Side-chain substitutions in a minibinder against LptC

The target is the LPS export ABC transporter periplasmic protein LptC from Nitrospirota, possibly a single domain of it.

Target sequence: MLQIVAVTLFGQQGKELTVTGDEGTLNTETKNFVLANRSEPLVIRTESGYVIYTNHLAWTDQTREIRTEDPVRIVGHGLEVTGRGLLGHLDREEFEVLEDVHVDLAPAP

Starting minibinder: QKLSYDAASLIKLLKSGDKPEPLVLKVAVDDDDDEDAQKKAAAKLKELAKKNGGPSIRARMKDPDTGKTYIAYFFADKKTGLIYAALQRV

Predicted complex (target, then binder):
Amino acid sequence: MLQIVAVTLFGQQGKELTVTGDEGTLNTETKNFVLANRSEPLVIRTESGYVIYTNHLAWTDQTREIRTEDPVRIVGHGLEVTGRGLLGHLDREEFEVLEDVHVDLAPAP
Amino acid sequence: QKLSYDAASLIKLLKSGDKPEPLVLKVAVDDDDDEDAQKKAAAKLKELAKKNGGPSIRARMKDPDTGKTYIAYFFADKKTGLIYAALQRV
């Protein structure tokens, strides 16, 4: 049976992140989860207007962090950052690409 | 019209006086041994973070020529579409 998993993560002012995947695990005691896609990238949408693409995402609820060791692409506001590995802190609103960084800047329309 | 940078060229850009669109403001440490410059850069980064109030995109980079590690910070102003950037040695 095909399983589609959708997760919404909330900050202080409501909805902050949405993530959808077609495969995942959830630990109901810790509320930690892992999402993965097989053929299409995971898509993480922020309310601030960034979209993050990767293949695998782990959420640690106690620290409110998202993490991947896979390739990542972040797009928004005329900025595109690619690399390998991501650490995101939901409450600090920070998303760090960890290695193999490439940055594109595009003029505003 | 798209401008592309790898880690080495991004470090060079952020240390320079150049401000390619949409990049509006750069805060960088030009001399890693200049403690006063580092303090000013850290203070400006803190100011930019407060002013923008939104998520920052950070990129961890190693300069292949010097072996030094830097973090580039990018803040987008939602109203104007302008990008502010900072470079910090770690």
């Amino acid at each position: 049976m095909l399983q589609i998993v959708a997760v919404t993560l909330f900050g202080q002012q409501g909805k902050e992140l949405t993530v959808t995947g077609d495969e995942g695990t959830l630990n109901t005691e810790t509320k930690n989860f892992v999402l993965a896609n097989r053929s299409e990238p995971l898509v993480i949408r922020t309310e601030s207007g960034y979209v993050i693409y990767t293949n695998h995402l782990a959420w640690t609820d106690q620290t409110r962090e998202i993490r991947t060791e896979d390739p990542v692409r972040i797009v928004g506001h005329g900025l595109e950052v690619t690399g390998r590995g991501l650490l995101g802190h939901l409450d600090r609103e920070e998303f760090e690409v960890l290695e193999d960084v490439h940055v594109d800047l595009a003029p505003a329309p | 019209q798209k401008l592309s940078y790898d880690a080495a060229s991004l470090i060079k850009l952020l240390k320079s006086g150049d401000k390619p669109e949409p990049l509006v403001l750069k805060v960088a440490v030009d001399d890693d041994d200049d403690e006063d410059a580092q303090k000013k850069a850290a203070a400006k980064l803190k100011e930019l973070a407060k002013k923008n109030g939104g998520p920052s995109i950070r990129a961890r980079m190693k300069d292949p020529d010097t072996g030094k590690t830097y973090i580039a910070y990018f803040f987008a102003d939602k109203k104007t579409g302008l990008i502010y950037a900072a470079l910090q040695r770690v």

All structures and binding effects described here are computed predictions, not measurements.

The first candidate, K78T, scores level with the starting sequence, which remains the working design. The binder's loop lysine rests against target S48, whereas threonine only grazes S48 and H77. That contact appears dispensable.

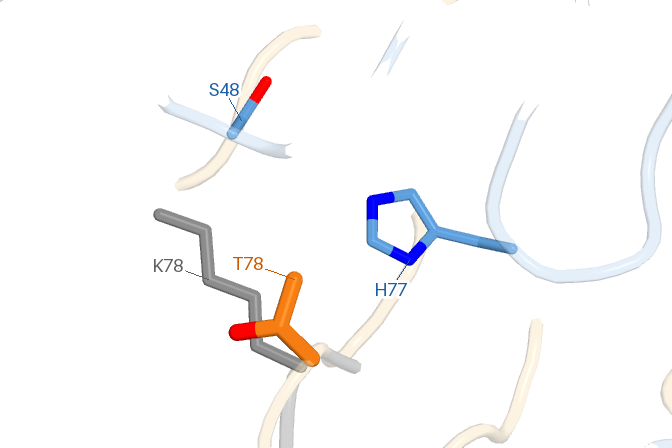
K78T beside target S48 and H77, with the old side chain gray, the new one orange and target residues blue. Throughout, dashed lines are the polar contacts of just the one model drawn; some don't hold up in repeat predictions, and the text doesn't count them.

With F74Y, predicted affinity falls sharply. Binder F74, on strand 3, lies against target L79 and V103, and tyrosine keeps those partners. The likely cost is its hydroxyl, a polar group that is expensive to bury among hydrocarbon side chains.

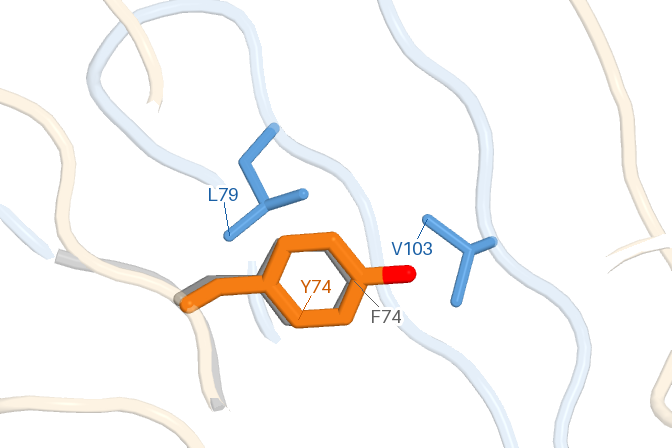
F74Y with target L79 and V103.

A7V leaves predicted binding about the same. In the binder's first helix, valine makes solid contact with target V101, which alanine only brushes. Binder P22 also meets target G78, but binder I57 and I83 lose target L79, so gains and losses may cancel.

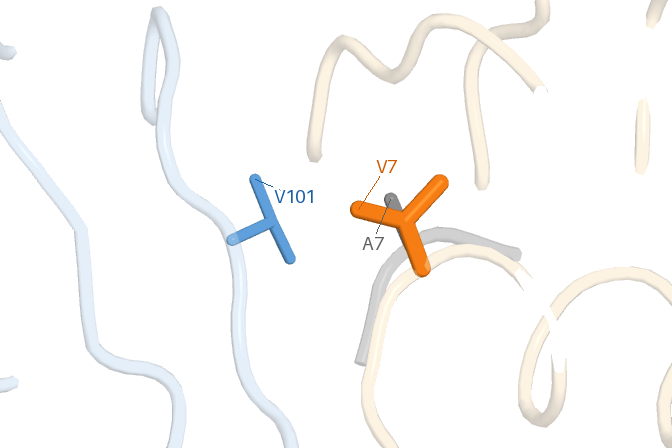
A7V next to target V101.

G54Y ranks alongside the working design. The binder's loop glycine skims target E93, and tyrosine finds no lasting partner, while binder P55, I57 and K78 shed some packing. The added ring seems to have nothing useful to sit against.

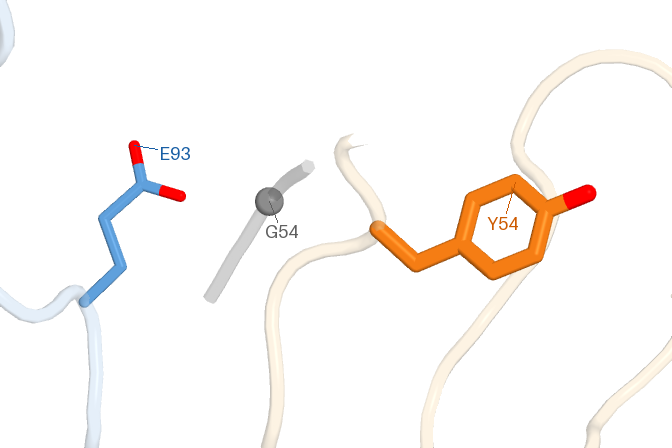
G54Y near target E93.

L10E is predicted to weaken binding greatly. Binder L10 extends from the first helix to target V103; with glutamate, the complex cannot be placed reliably, so its contacts are unknown. A carboxylate is probably a poor fit for this nonpolar spot.

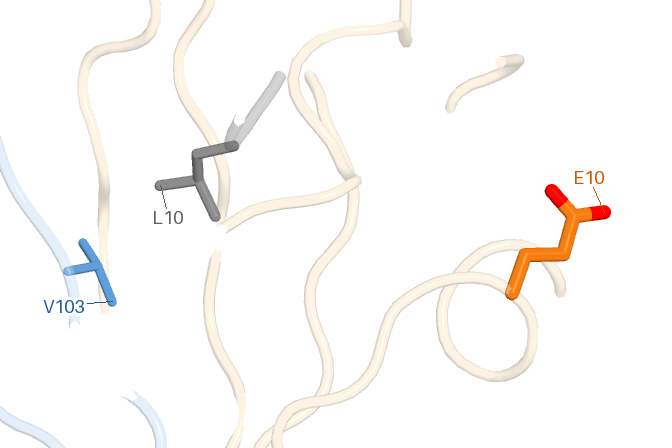
L10E and target V103, with the variant superimposed on the earlier design's pose.

For R58A, predicted affinity hardly moves. Binder R58, on strand 2, forms salt bridges with target E94 and E96. Alanine gives these up but still touches E96 and keeps the backbone hydrogen bonds to target F95 and V97, with some packing reshuffled elsewhere. The salt bridges apparently add little net benefit, as is common for ion pairs that compete with water.

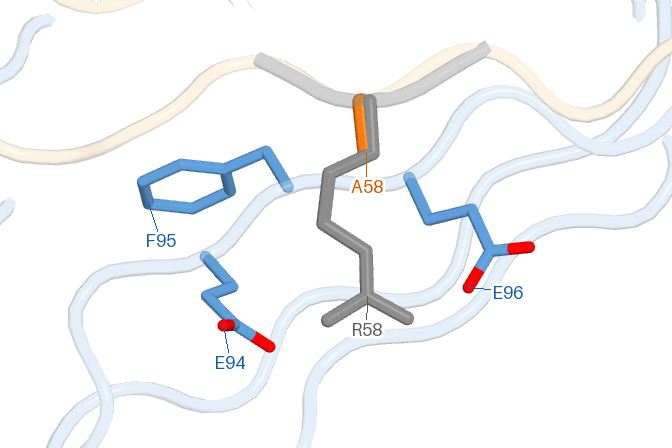
R58A with target E94, F95 and E96.

F74A scores plainly below the working design. Alanine loses target V103 and scarcely reaches L79, while binder P55 loses target Y50 and binder I57 loses target L79 and V81. Together with the tyrosine result, this suggests the site needs both bulk and a wholly nonpolar side chain.

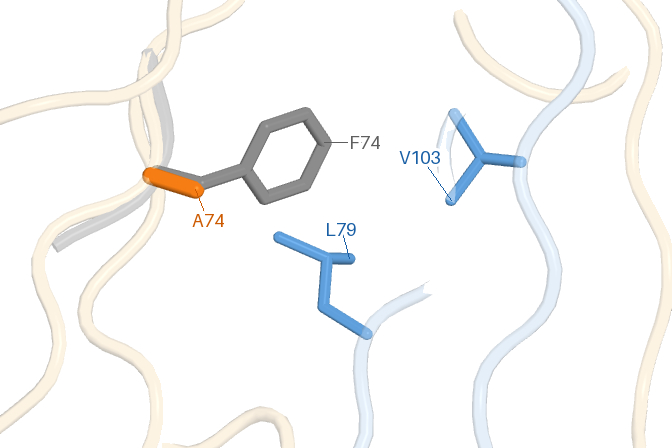
F74A with target L79 and V103.

S56V is predicted to strengthen binding and becomes the working design. Serine and valine on binder strand 2 make the same backbone hydrogen bonds to target E93 and F95, and binder K78 shifts from target S48 to H77. These contacts do not explain the gain. One possibility is that valine, which favors strand geometry more than serine does, steadies the segment that pairs with the target.

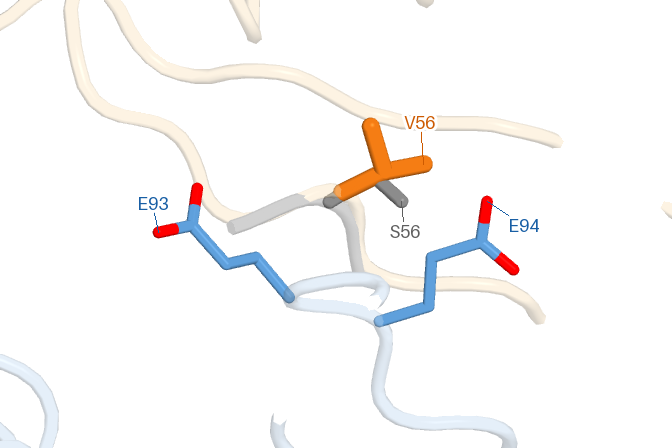
S56V beside target E93 and E94.

L3Y, made on the S56V design, has no clear effect on predicted affinity. Either residue on binder strand 1 hydrogen-bonds to target L105 through the backbone, which may be why the side chain matters little. New contacts from binder K2 to target A106 and binder P22 to target P107 bring no evident benefit.

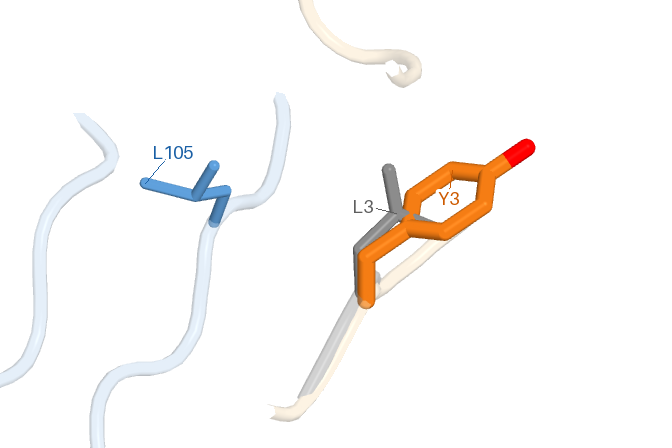
L3Y next to target L105.

K46Q also scores about even with the working design. Lysine, in the binder's second helix, only just reaches target E94, whereas glutamine hydrogen-bonds to it, and binder P22 picks up target P107. A new hydrogen bond need not pay, since both partners must give up water to form it.

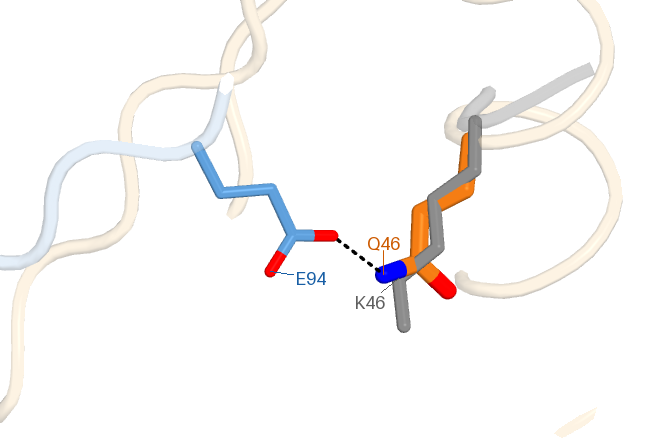
K46Q with target E94.

With V56Y, predicted affinity holds steady, so valine stays. Tyrosine preserves the backbone pairing with target E93 and F95, and both leans on and hydrogen-bonds to target E94. Next door, however, binder I57 loses target I74, L79 and F95, perhaps offsetting the gain. Tyrosine is also comfortable in strands, which fits the idea that strand preference matters here.

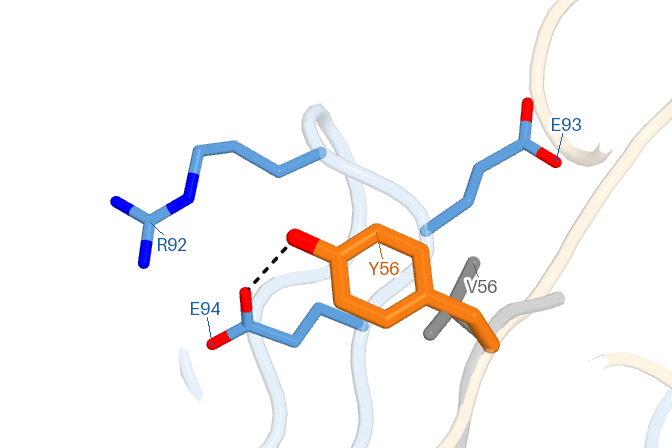
V56Y alongside target R92, E93 and E94.

R60K ranks neither better nor worse. Lysine on binder strand 2 drops arginine's salt bridge with target E96 but retains the backbone hydrogen bond to V97 and the contact with L98. As at binder position 58, the ion pair looks optional.

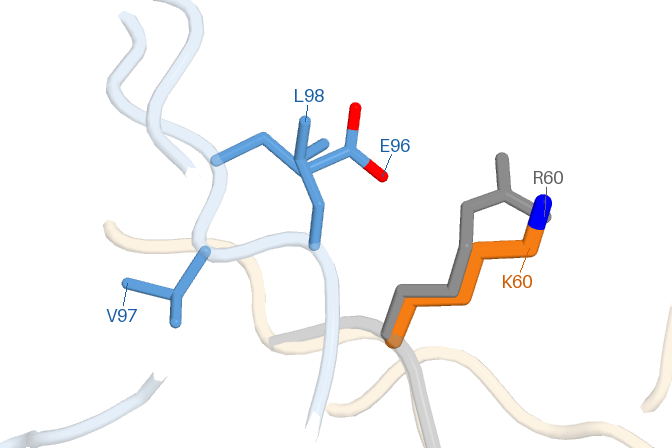
R60K with target E96, V97 and L98.

Predicted affinity falls with I57M. Binder I57 points from strand 2 into a hydrophobic patch of target Y50, I74, L79 and F95, and methionine reaches the same residues. Binder I83 loses target L79, while the backbone of binder G53 gains a hydrogen bond to target K15. The branched, stiffer isoleucine may fit the patch and support the strand better than flexible methionine.

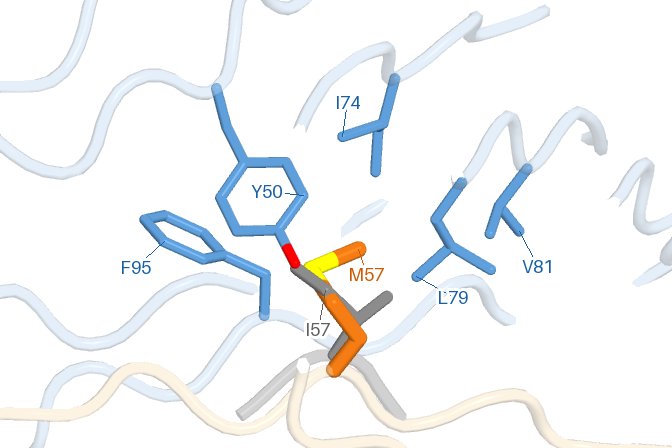
I57M among target Y50, I74, L79, V81 and F95.

I57K ranks far worse than the working design. The prediction yields no dependable binding arrangement, so lysine's contacts cannot be described. Presumably it shares methionine's drawback of flexibility and adds a charge that the hydrophobic patch cannot satisfy.

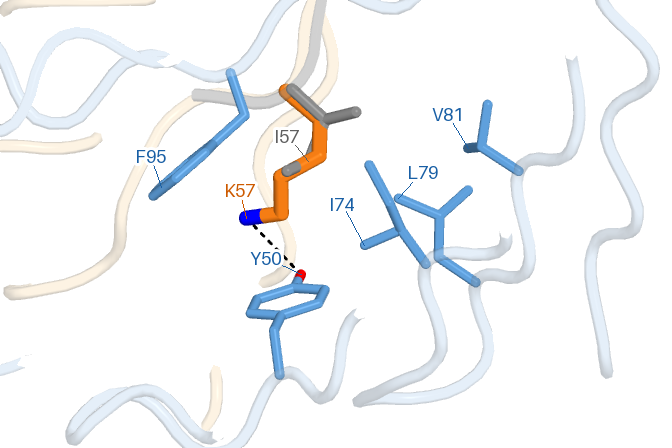
I57K with target Y50, I74, L79, V81 and F95.

K46Y raises predicted affinity and joins S56V in the working design. Tyrosine hydrogen-bonds from the binder's second helix to target E94, which lysine hardly contacts. Glutamine also bonds to E94 without a gain, so the bond alone is not the explanation. The rigid ring may present its donor at a smaller cost in lost motion, or sit better within the binder, but the contacts do not settle this.

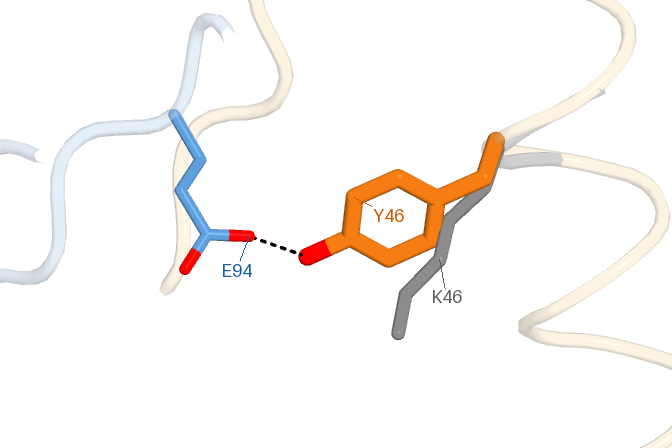
K46Y with target E94.

G81I, added to S56V+K46Y, scores far below that design. Glycine on binder strand 4 lightly touches target A108, while isoleucine presses against target L105. Binder Y5 and P22 then lose L105, and binder L10 loses target V103. New contacts from binder K50, V56 and R60 to target E93, E94 and E96, respectively, do not compensate. The added bulk seems to wedge the target's terminal strand away from its usual partners.

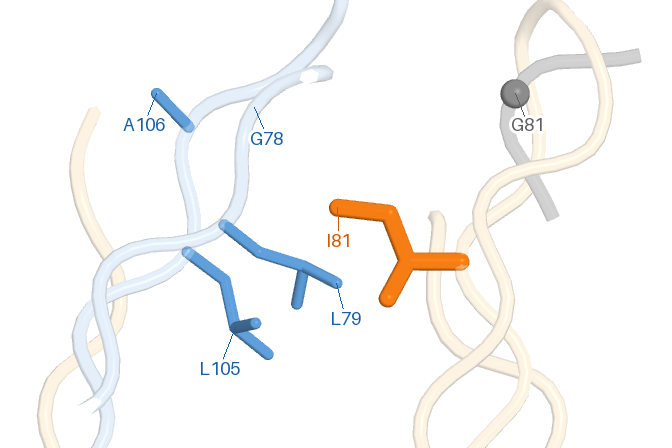
G81I with target G78, L79, L105 and A106, with the old binder superimposed on the new pose.

R58H is predicted to weaken binding and is not kept. Histidine retains the backbone bonds to target F95 and V97, touches E94 and E96, and hydrogen-bonds to E94, but forms no salt bridge. Alanine loses the salt bridges without penalty, albeit in an earlier design, so missing charge is unlikely to be the whole story. The ring may fit awkwardly beside the glutamates, or compete with binder Y46 for target E94.

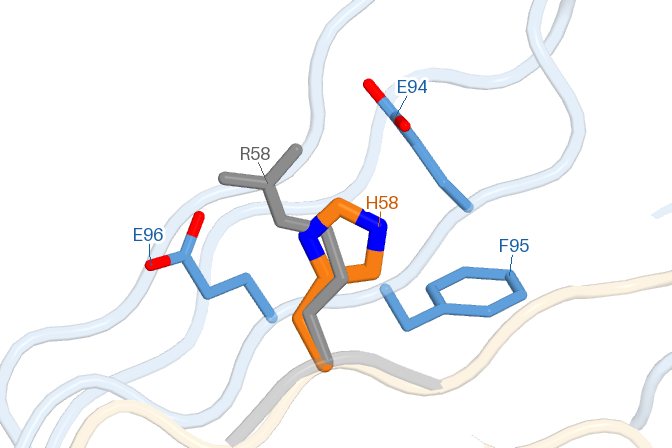
R58H with target E94, F95 and E96.

The best design overall is S56V+K46Y, which ranks better than the start and has a confidently predicted interface.

Final minibinder: QKLSYDAASLIKLLKSGDKPEPLVLKVAVDDDDDEDAQKKAAAKLYELAKKNGGPVIRARMKDPDTGKTYIAYFFADKKTGLIYAALQRV

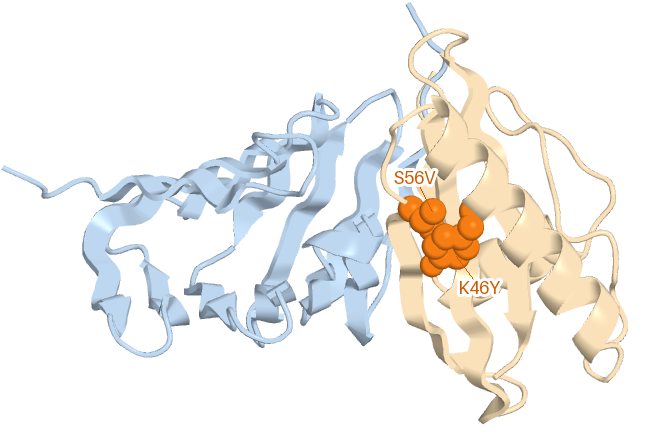
The whole final complex, with the target pale blue, the binder pale orange and side chains that differ from the start as orange spheres.

Against this target, the predictions favor backbone pairing around a well-fitted hydrophobic center. Binder residues 56, 58 and 60 pair with target E93, F95 and V97, and binder residues 3 and 5 with target L105 and V103. The most sensitive side chains are nonpolar: a branched isoleucine at binder 57 for target Y50, I74, L79, V81 and F95, phenylalanine at binder 74 for target L79 and V103, and leucine at binder 10 for target V103. Glycine at binder 81 appears to leave needed room for target L105.

Along the target's acidic edge, the predictions favor a strand-forming residue such as valine or tyrosine at binder 56, and tyrosine at binder 46 facing target E94. The salt bridges from binder 58 and 60 each seem expendable, and binder positions 3, 7, 54 and 78 tolerate the substitutions tried. The changes to avoid are charge at binder 10 or 57, a flexible chain at 57, a hydroxyl or a much smaller side chain at 74, bulk at 81 and histidine at 58.